Scientist: The target is a multi-sensor hybrid histidine kinase from Halomonas, possibly just one domain of it.

Target sequence: MTLPLESLREFDIDAGLVYADGDQELYLEVLAMFHEQLTTEFAGLPQRLRTDITTDLARQAHTLKGSASSVGATHIAAAAQVIDQQIKEGKTSLEVELLDRLHASIQSALHELNSVL

Starting nanobody: QVQLQESGGGLVQAGGSLRLSCAASEHTDSIKVLGWFRQAPGKEREFVAAISWSGGSTYYADSVKGRFTISRDNAKRTQYLQMSSLKPEDTAVYYCAASRYKILNPYLGSTLYWGQGTQVTVSS

This is the structural model for those sequences.
């Protein structure tokens, strides 16, 4: 038995349903794809961003911003946007508080996704 | 591991036709949607067409509707993109894609299987 989508705090269902053409079953598929991204491509990304910002890390942060926005993961998207912007402005190191916020948002989102998938 | 191989690209005059093929190295019951993306030099990869594996429902980008037709042959593990009325703007590397999910979301592309790409060049 899974929790209803309306109970999610980390996801804006109305925004996310735009990308699934309003179909809740398709939105669950989108969430499953995002869950896979978080556990593979973006695994450990907040910690990896504590090091020197390589071209690949910059690309991953930018991709996470787009991915999170497309699925309605608003807290992740907000943190990733700040990170993406700071990297674009040439910063070579990021604030620990910002990276901790991203980490917490990802962990909270994963927890919710595990309850509905 | 599923590997995808495109073929059928080449040089064609504007107004001409090409058929692209994409063969999978093995069948897997987990594939639910097949599709094509393309990438012109200096541009982001963009969606072209998709087809459901089992039901045959199709979707097309507005820029190709009426000119391109996607199909599949599940027995051959192959999908096809029939391209007609080609324009110079269709010049790109075409990538086939396969999804274990019921949707191709361009922002979630790392979850897809991708081919290596085949060049299509449309001369004026």
């Amino acid at each position: 038995m899974t929790l209803p989508l309306e109970s999610l705090r980390e996801f804006d269902i109305d925004a996310g349903l735009v990308y699934a053409d309003g179909d809740q079953e398709l939105y669950l598929e989108v969430l499953a794809m995002f869950h896979e991204q978080l556990t593979t491509e973006f695994a450990g990304l907040p910690q990896r961003l504590r090091t020197d910002i390589t071209t690949d890390l910059a690309r991953q942060a930018h991709t996470l911003k787009g991915s999170a926005s497309s699925v309605g993961a608003t807290h992740i998207a907000a943190a990733a946007q700040v990170i993406d912007q700071q990297i674009k402005e040439g910063k070579t190191s990021l604030e620990v508080e910002l990276l901790d916020r991203l980490h917490a948002s990802i962990q909270s989102a994963l927890h919710e996704l595990n309850s509905v998938l | 591991q599923v590997q995808l191989q495109e073929s059928g690209g080449g040089l064609v005059q504007a107004g001409g036709s090409l058929r692209l093929s994409c063969a999978a190295s093995e069948h897997t019951d987990s594939i639910k949607v097949l599709g094509w993306f393309r990438q012109a030099p200096g541009k982001e990869r963009e969606f072209v067409a998709a087809i459901s594996w089992s039901g045959g429902s199709t979707y097309y980008a507005d820029s190709v509707k009426g000119r391109f037709t996607i199909s599949r042959d599940n027995a051959k593990r192959t999908q096809y993109l029939q391209m007609s009325s080609l324009k110079p703007e269709d010049t790109a590397v075409y990538y086939c894609a396969a999804s274990r999910y019921k949707i191709l979301n361009p922002y979630l592309g790392s979850t897809l299987y991708w081919g290596q790409g085949t060049q299509v060049t449309v001369s004026s």

All structures and outcomes here are computed predictions, not laboratory measurements.

Numbering each chain sequentially, what happens on changing the binder's leucine 108 to phenylalanine?

Colleague: Leu108, in the CDR3 loop, rests against the target's Met33, Gln37, Ser67 and Val71. The predicted effect is neutral, so the starting design remains the baseline. The ring additionally reaches target Val30 and Phe34, but the binder's Tyr107 and Ser110 lose hydrogen bonds, which may offset the extra packing.

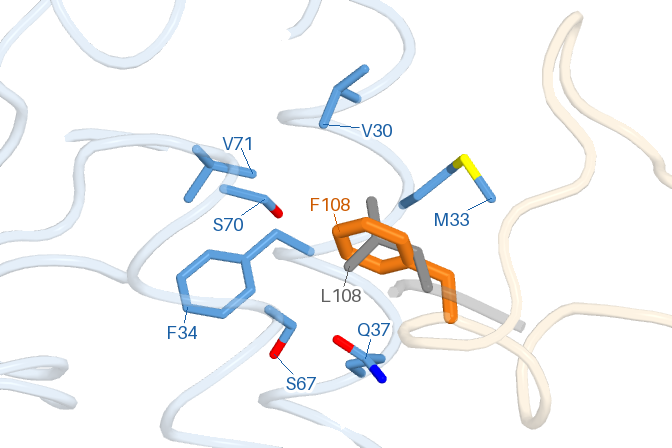
Leucine 108 to phenylalanine, with the old side chain gray, the new one orange and target residues, including Met33, Phe34 and Val71, blue. Only one of the repeated predictions is pictured each time, with dashes for its possible hydrogen bonds; the text counts only contacts that most of the models share.

Scientist: What about tyrosine 101 to arginine, lysine 102 to arginine and tyrosine 107 to phenylalanine, all in CDR3?

Colleague: Tyr101 lies against target Glu29, Ala32 and Met33 and hydrogen-bonds to Glu36. Lys102 forms a salt bridge with target Glu25 and a backbone hydrogen bond with Glu29. Tyr107 contacts target Tyr19, Gly66, Ser67 and Ser70. The predicted loss is large, and the binder has no reliable placement. Losing the ring at 101 could matter, but the replacements cannot be judged separately.

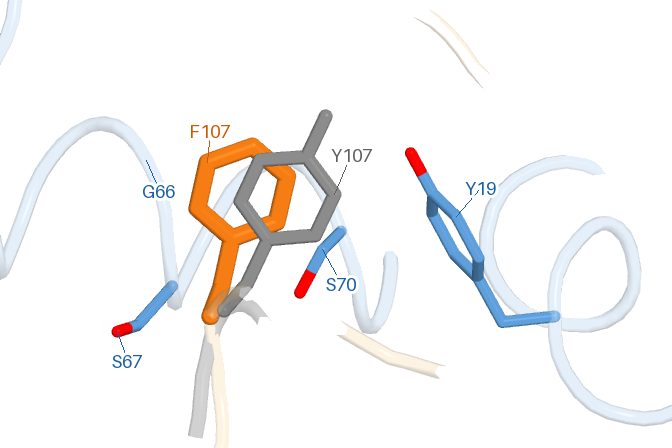
Tyrosine 107 to phenylalanine, beside target Tyr19, Gly66, Ser67 and Ser70.

Scientist: And glycine 109 to leucine?

Colleague: Gly109, in the same loop, only grazes target Gln37. The modelled interface is about as good as before, and the baseline stays. The binder sits differently, with leucine just brushing target Met33, so the added side chain probably buries little surface.

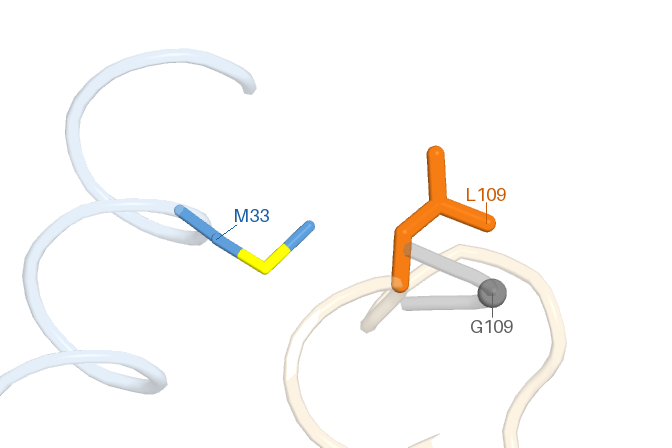
Glycine 109 to leucine near target Met33, with the old binder overlaid on the new pose.

Scientist: Suppose a candidate combines tyrosine 101 to valine, lysine 102 to methionine and serine 110 to lysine.

Colleague: Tyr101 and Lys102 face the target's Glu25, Glu29 and Glu36, while Ser110 in CDR3 hydrogen-bonds to target Gln37 and Glu41. This is strongly disfavored by the calculation. No dependable pose emerges, perhaps because valine and methionine cannot supply the polar side-chain contacts that this acidic stretch accepts.

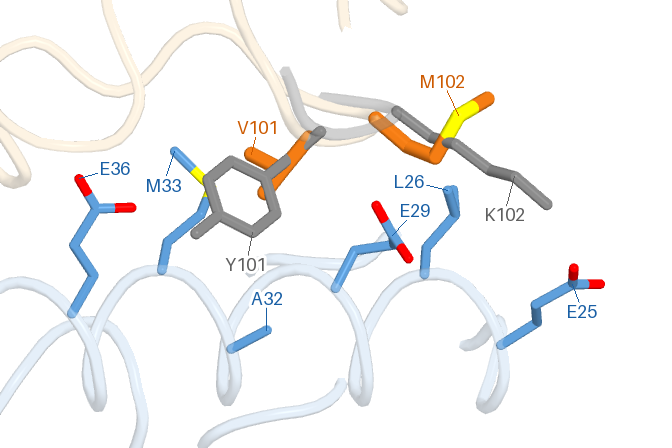
Tyrosine 101 to valine and lysine 102 to methionine, overlaid on the earlier pose near target Glu25, Glu29 and Glu36.

Scientist: How does leucine 108 to arginine fare?

Colleague: The leucine occupies the patch around target Met33 and Val71. The modelled interface deteriorates sharply, leaving the binder's position uncertain. A largely nonpolar site probably cannot compensate for stripping water from arginine's charge.

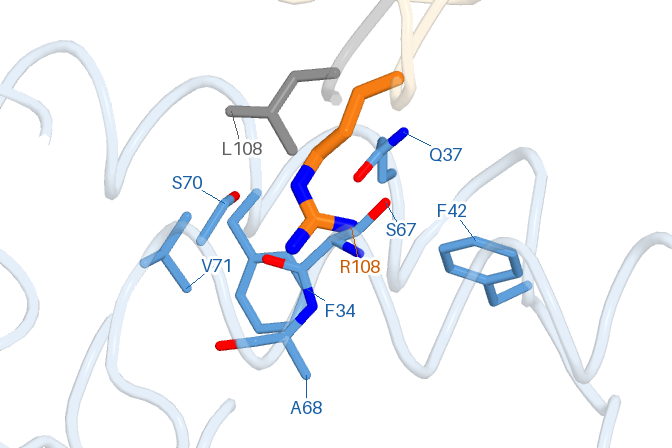
Leucine 108 to arginine, overlaid on the earlier pose near target Phe34, Gln37 and Val71.

Scientist: What of tyrosine 107 to serine, leucine 108 to phenylalanine and threonine 111 to serine?

Colleague: Tyr107 covers target Tyr19, Gly66 and Ser70, Leu108 fills the adjacent patch, and Thr111 in CDR3 touches target Met33 and Glu36. The predicted effect is strongly negative, with no trustworthy complex. Phenylalanine alone is tolerated, so the smaller side chains at 107 and 111, or the combination, are the likelier cause.

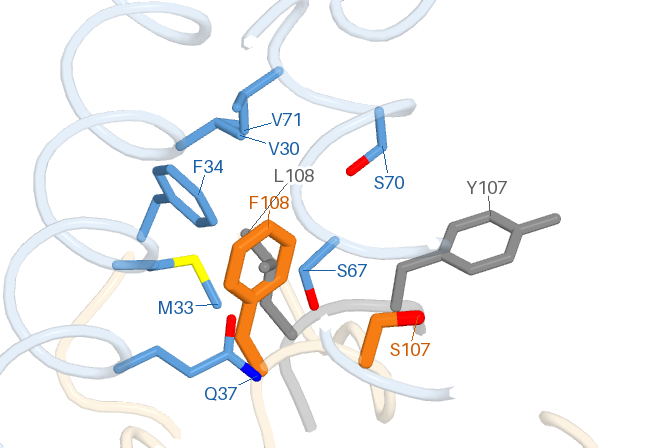
Leucine 108 to phenylalanine and tyrosine 107 to serine, with target Met33, Phe34, Ser67 and Ser70.

Scientist: Consider arginine 100 to serine, asparagine 105 to aspartate and tyrosine 107 to glutamate.

Colleague: Within CDR3, Arg100 forms a salt bridge with target Glu36, Asn105 skims target Val30, Met33 and Ser70, and Tyr107 leans on target Tyr19, Gly66 and Ser70. The candidate underperforms in silico. The pose shifts and the salt bridge disappears, while Glu107 keeps target Ser67 and Ser70 but loses Tyr19 and Gly66. Making the loop more negative may also be costly beside an acidic target.

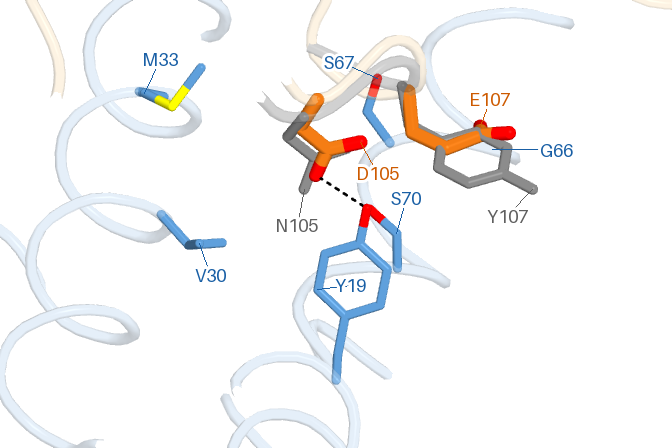
Tyrosine 107 to glutamate and asparagine 105 to aspartate, with target Tyr19, Met33, Ser67 and Ser70.

Scientist: How about isoleucine 103 to glutamate, asparagine 105 to serine and glycine 109 to arginine?

Colleague: Ile103 in CDR3 sits against target Val30, and the other two make only glancing contact. The calculation shows no real preference, so the baseline holds. In a shifted pose, Glu103 meets target Tyr19 and hydrogen-bonds to Ser70, Ser105 has no stable partner, and Arg109 grazes target Met33. Binder Lys32 gains a salt bridge to target Asp21 while Arg100 loses its own, so the changes may cancel.

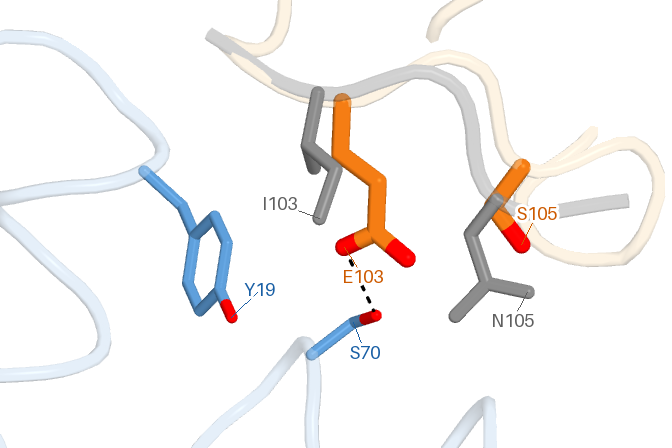
Isoleucine 103 to glutamate and asparagine 105 to serine near target Tyr19 and Ser70, with the old binder overlaid on the new pose.

Scientist: What comes of valine 33 to alanine, lysine 102 to glutamine and asparagine 105 to leucine?

Colleague: The binder's Val33, in CDR1, has no lasting target contact. Lys102 engages target Glu25 and Glu29, and Asn105 hardly reaches the surface. There is a predicted gain, and all three replacements enter the baseline. Leu105 settles against target Tyr19 and Val30, Gln102 keeps target Glu29 but gives up Glu25, and binder Lys32 forms a salt bridge with target Glu29. Better nonpolar packing at 105 is a plausible reason, though no replacement is isolated.

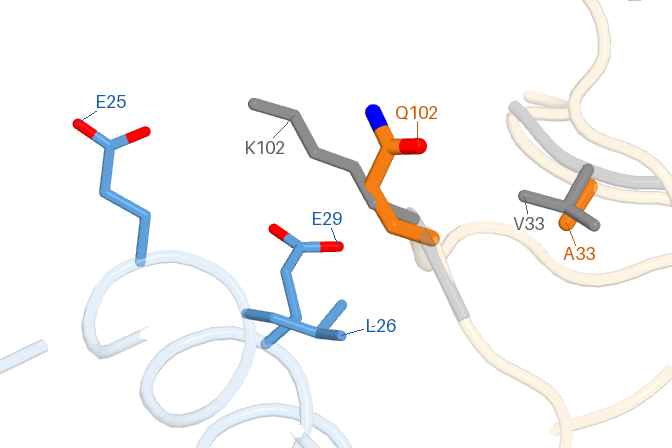
Lysine 102 to glutamine and valine 33 to alanine, with target Glu25, Leu26 and Glu29.

Scientist: From that baseline, what does tyrosine 101 to phenylalanine do?

Colleague: Tyr101 still lies on target Glu29, Ala32 and Met33 and hydrogen-bonds to Glu36. A large predicted loss follows, and the binder cannot be placed reliably. Only the hydroxyl is removed, which suggests that its bond to target Glu36 is important.

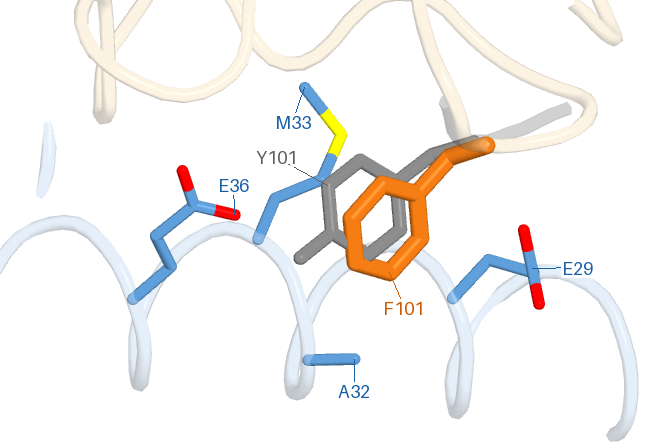
Tyrosine 101 to phenylalanine, overlaid on the earlier pose beside target Glu29, Ala32, Met33 and Glu36.

Scientist: And tyrosine 107 to glutamine, serine 110 to histidine and threonine 111 to leucine?

Colleague: In this baseline, Tyr107 rests on target Thr63, Gly66 and Ser67, with a backbone hydrogen bond to Gln37. Ser110 bonds to target Glu41, and Thr111 touches target Met33 and Glu36. The candidate underperforms badly in silico and has no convincing pose. Losing the flat ring or crowding the two small positions could each contribute.

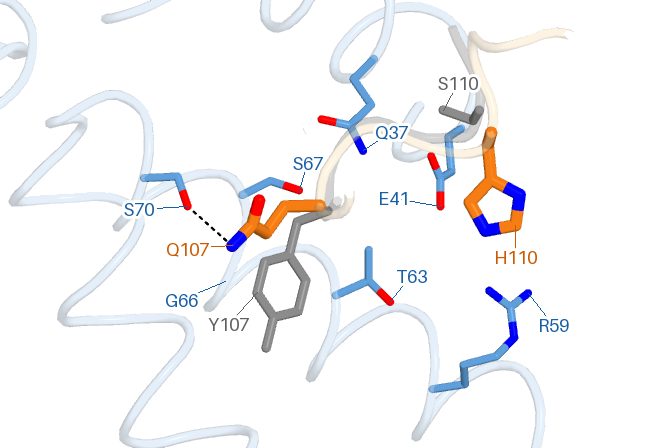
Tyrosine 107 to glutamine and serine 110 to histidine, with target Gln37, Glu41, Thr63 and Gly66.

Scientist: What about tyrosine 101 to tryptophan?

Colleague: The tyrosine pairs ring packing around target Ala32 and Met33 with its bond to target Glu36. Tryptophan is heavily disfavored by the calculation, and its contacts are unresolved. Like phenylalanine, it is aromatic but lacks the hydroxyl, so a ring alone appears insufficient.

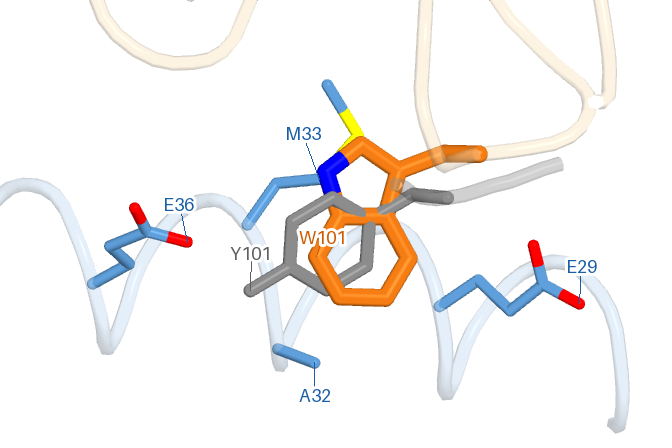
Tyrosine 101 to tryptophan, beside target Glu29, Ala32, Met33 and Glu36.

Scientist: Take tyrosine 107 to tryptophan, leucine 108 to threonine and serine 110 to tyrosine.

Colleague: Tyr107 lies over the target helix at Gly66, Leu108 now contacts target Met33, Phe34, Ser67 and Val71, and Ser110 bonds to target Glu41. The predicted effect is strongly negative, with no settled arrangement. Threonine may underfill the nonpolar patch, or the larger rings may not fit.

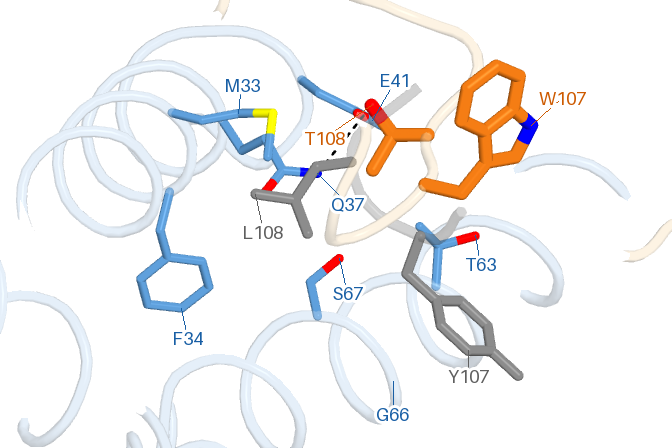
Tyrosine 107 to tryptophan and leucine 108 to threonine, with target Met33, Phe34, Thr63 and Gly66.

Scientist: How do glutamine 102 to lysine, leucine 105 to threonine and tyrosine 107 to arginine fare together?

Colleague: Gln102 contacts target Glu29, Leu105 target Tyr19 and Val30, and Tyr107 the target helix around Gly66. The modelled interface deteriorates greatly, leaving no credible contacts to read. Lysine 102 is accommodated in the starting design, so disrupted packing at 105 or 107 seems the likelier cause.

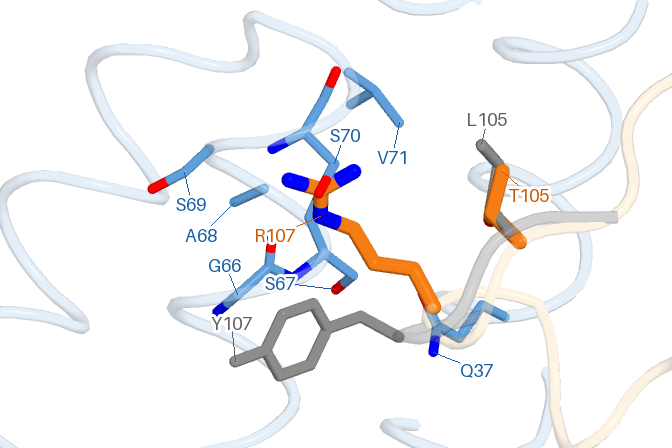
Tyrosine 107 to arginine and leucine 105 to threonine, overlaid on the earlier pose near target Gln37, Gly66, Ser67 and Ser70.

Scientist: What does leucine 108 to phenylalanine do in the present baseline?

Colleague: Leu108 sits among target Met33, Phe34, Ser67 and Val71. The predicted effect is positive, and the replacement is carried forward. The ring keeps those partners and adds target Gln37 and Ser70, although binder Lys32 loses its salt bridge and Thr111 leaves target Met33. Phenylalanine probably fills the patch more completely. Since it is neutral in the starting design, its benefit seems to depend on the intervening replacements, in a way the contacts do not fully explain.

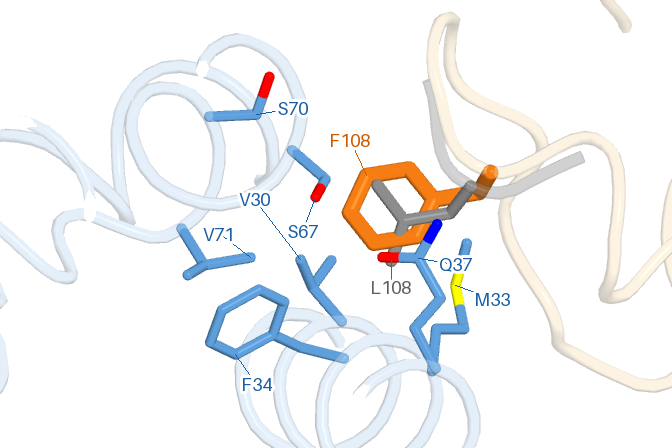
Leucine 108 to phenylalanine, among target Met33, Phe34, Gln37, Ser67, Ser70 and Val71.

Scientist: Which design is best overall?

Colleague: The one carrying valine 33 to alanine, lysine 102 to glutamine, asparagine 105 to leucine and leucine 108 to phenylalanine. It far outperforms the start in silico, with moderate confidence in its predicted interface.

Its sequence is: QVQLQESGGGLVQAGGSLRLSCAASEHTDSIKALGWFRQAPGKEREFVAAISWSGGSTYYADSVKGRFTISRDNAKRTQYLQMSSLKPEDTAVYYCAASRYQILLPYFGSTLYWGQGTQVTVSS

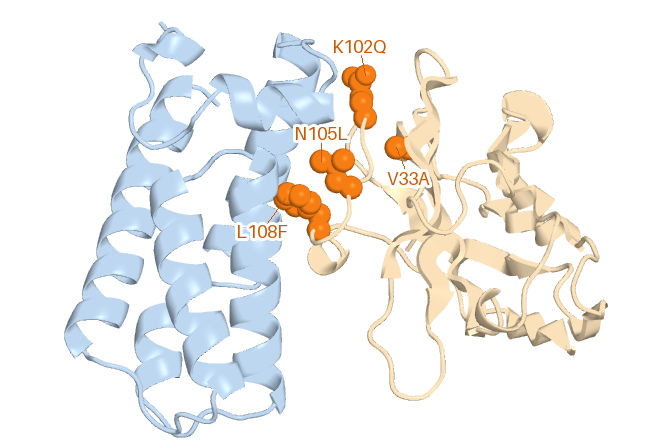
The whole final complex, with the target pale blue, the binder pale orange and side chains that differ from the start as orange spheres.

Scientist: What does this target want from a binder?

Colleague: The predictions favor a CDR3 that covers a nonpolar patch on the target's helices and offers polar partners to the glutamates around it. Phe108 fills the area around target Met33, Phe34 and Val71, while nonpolar Ile103 and Leu105 cover target Val30. Tyr107 lies over target Thr63, Gly66 and Ser67.

On the polar side, position 101 favors tyrosine, apparently for both its ring and its hydrogen bond to target Glu36. Positively charged Arg100 pairs with that same glutamate, and Thr111 rests against it. Gln102 contacts target Glu29, and small, polar Ser110 bonds to target Glu41.

The predictions argue against phenylalanine or tryptophan at 101 and arginine at 108. They also suggest keeping Tyr107, since every candidate replacing it is disfavored, though always alongside other replacements.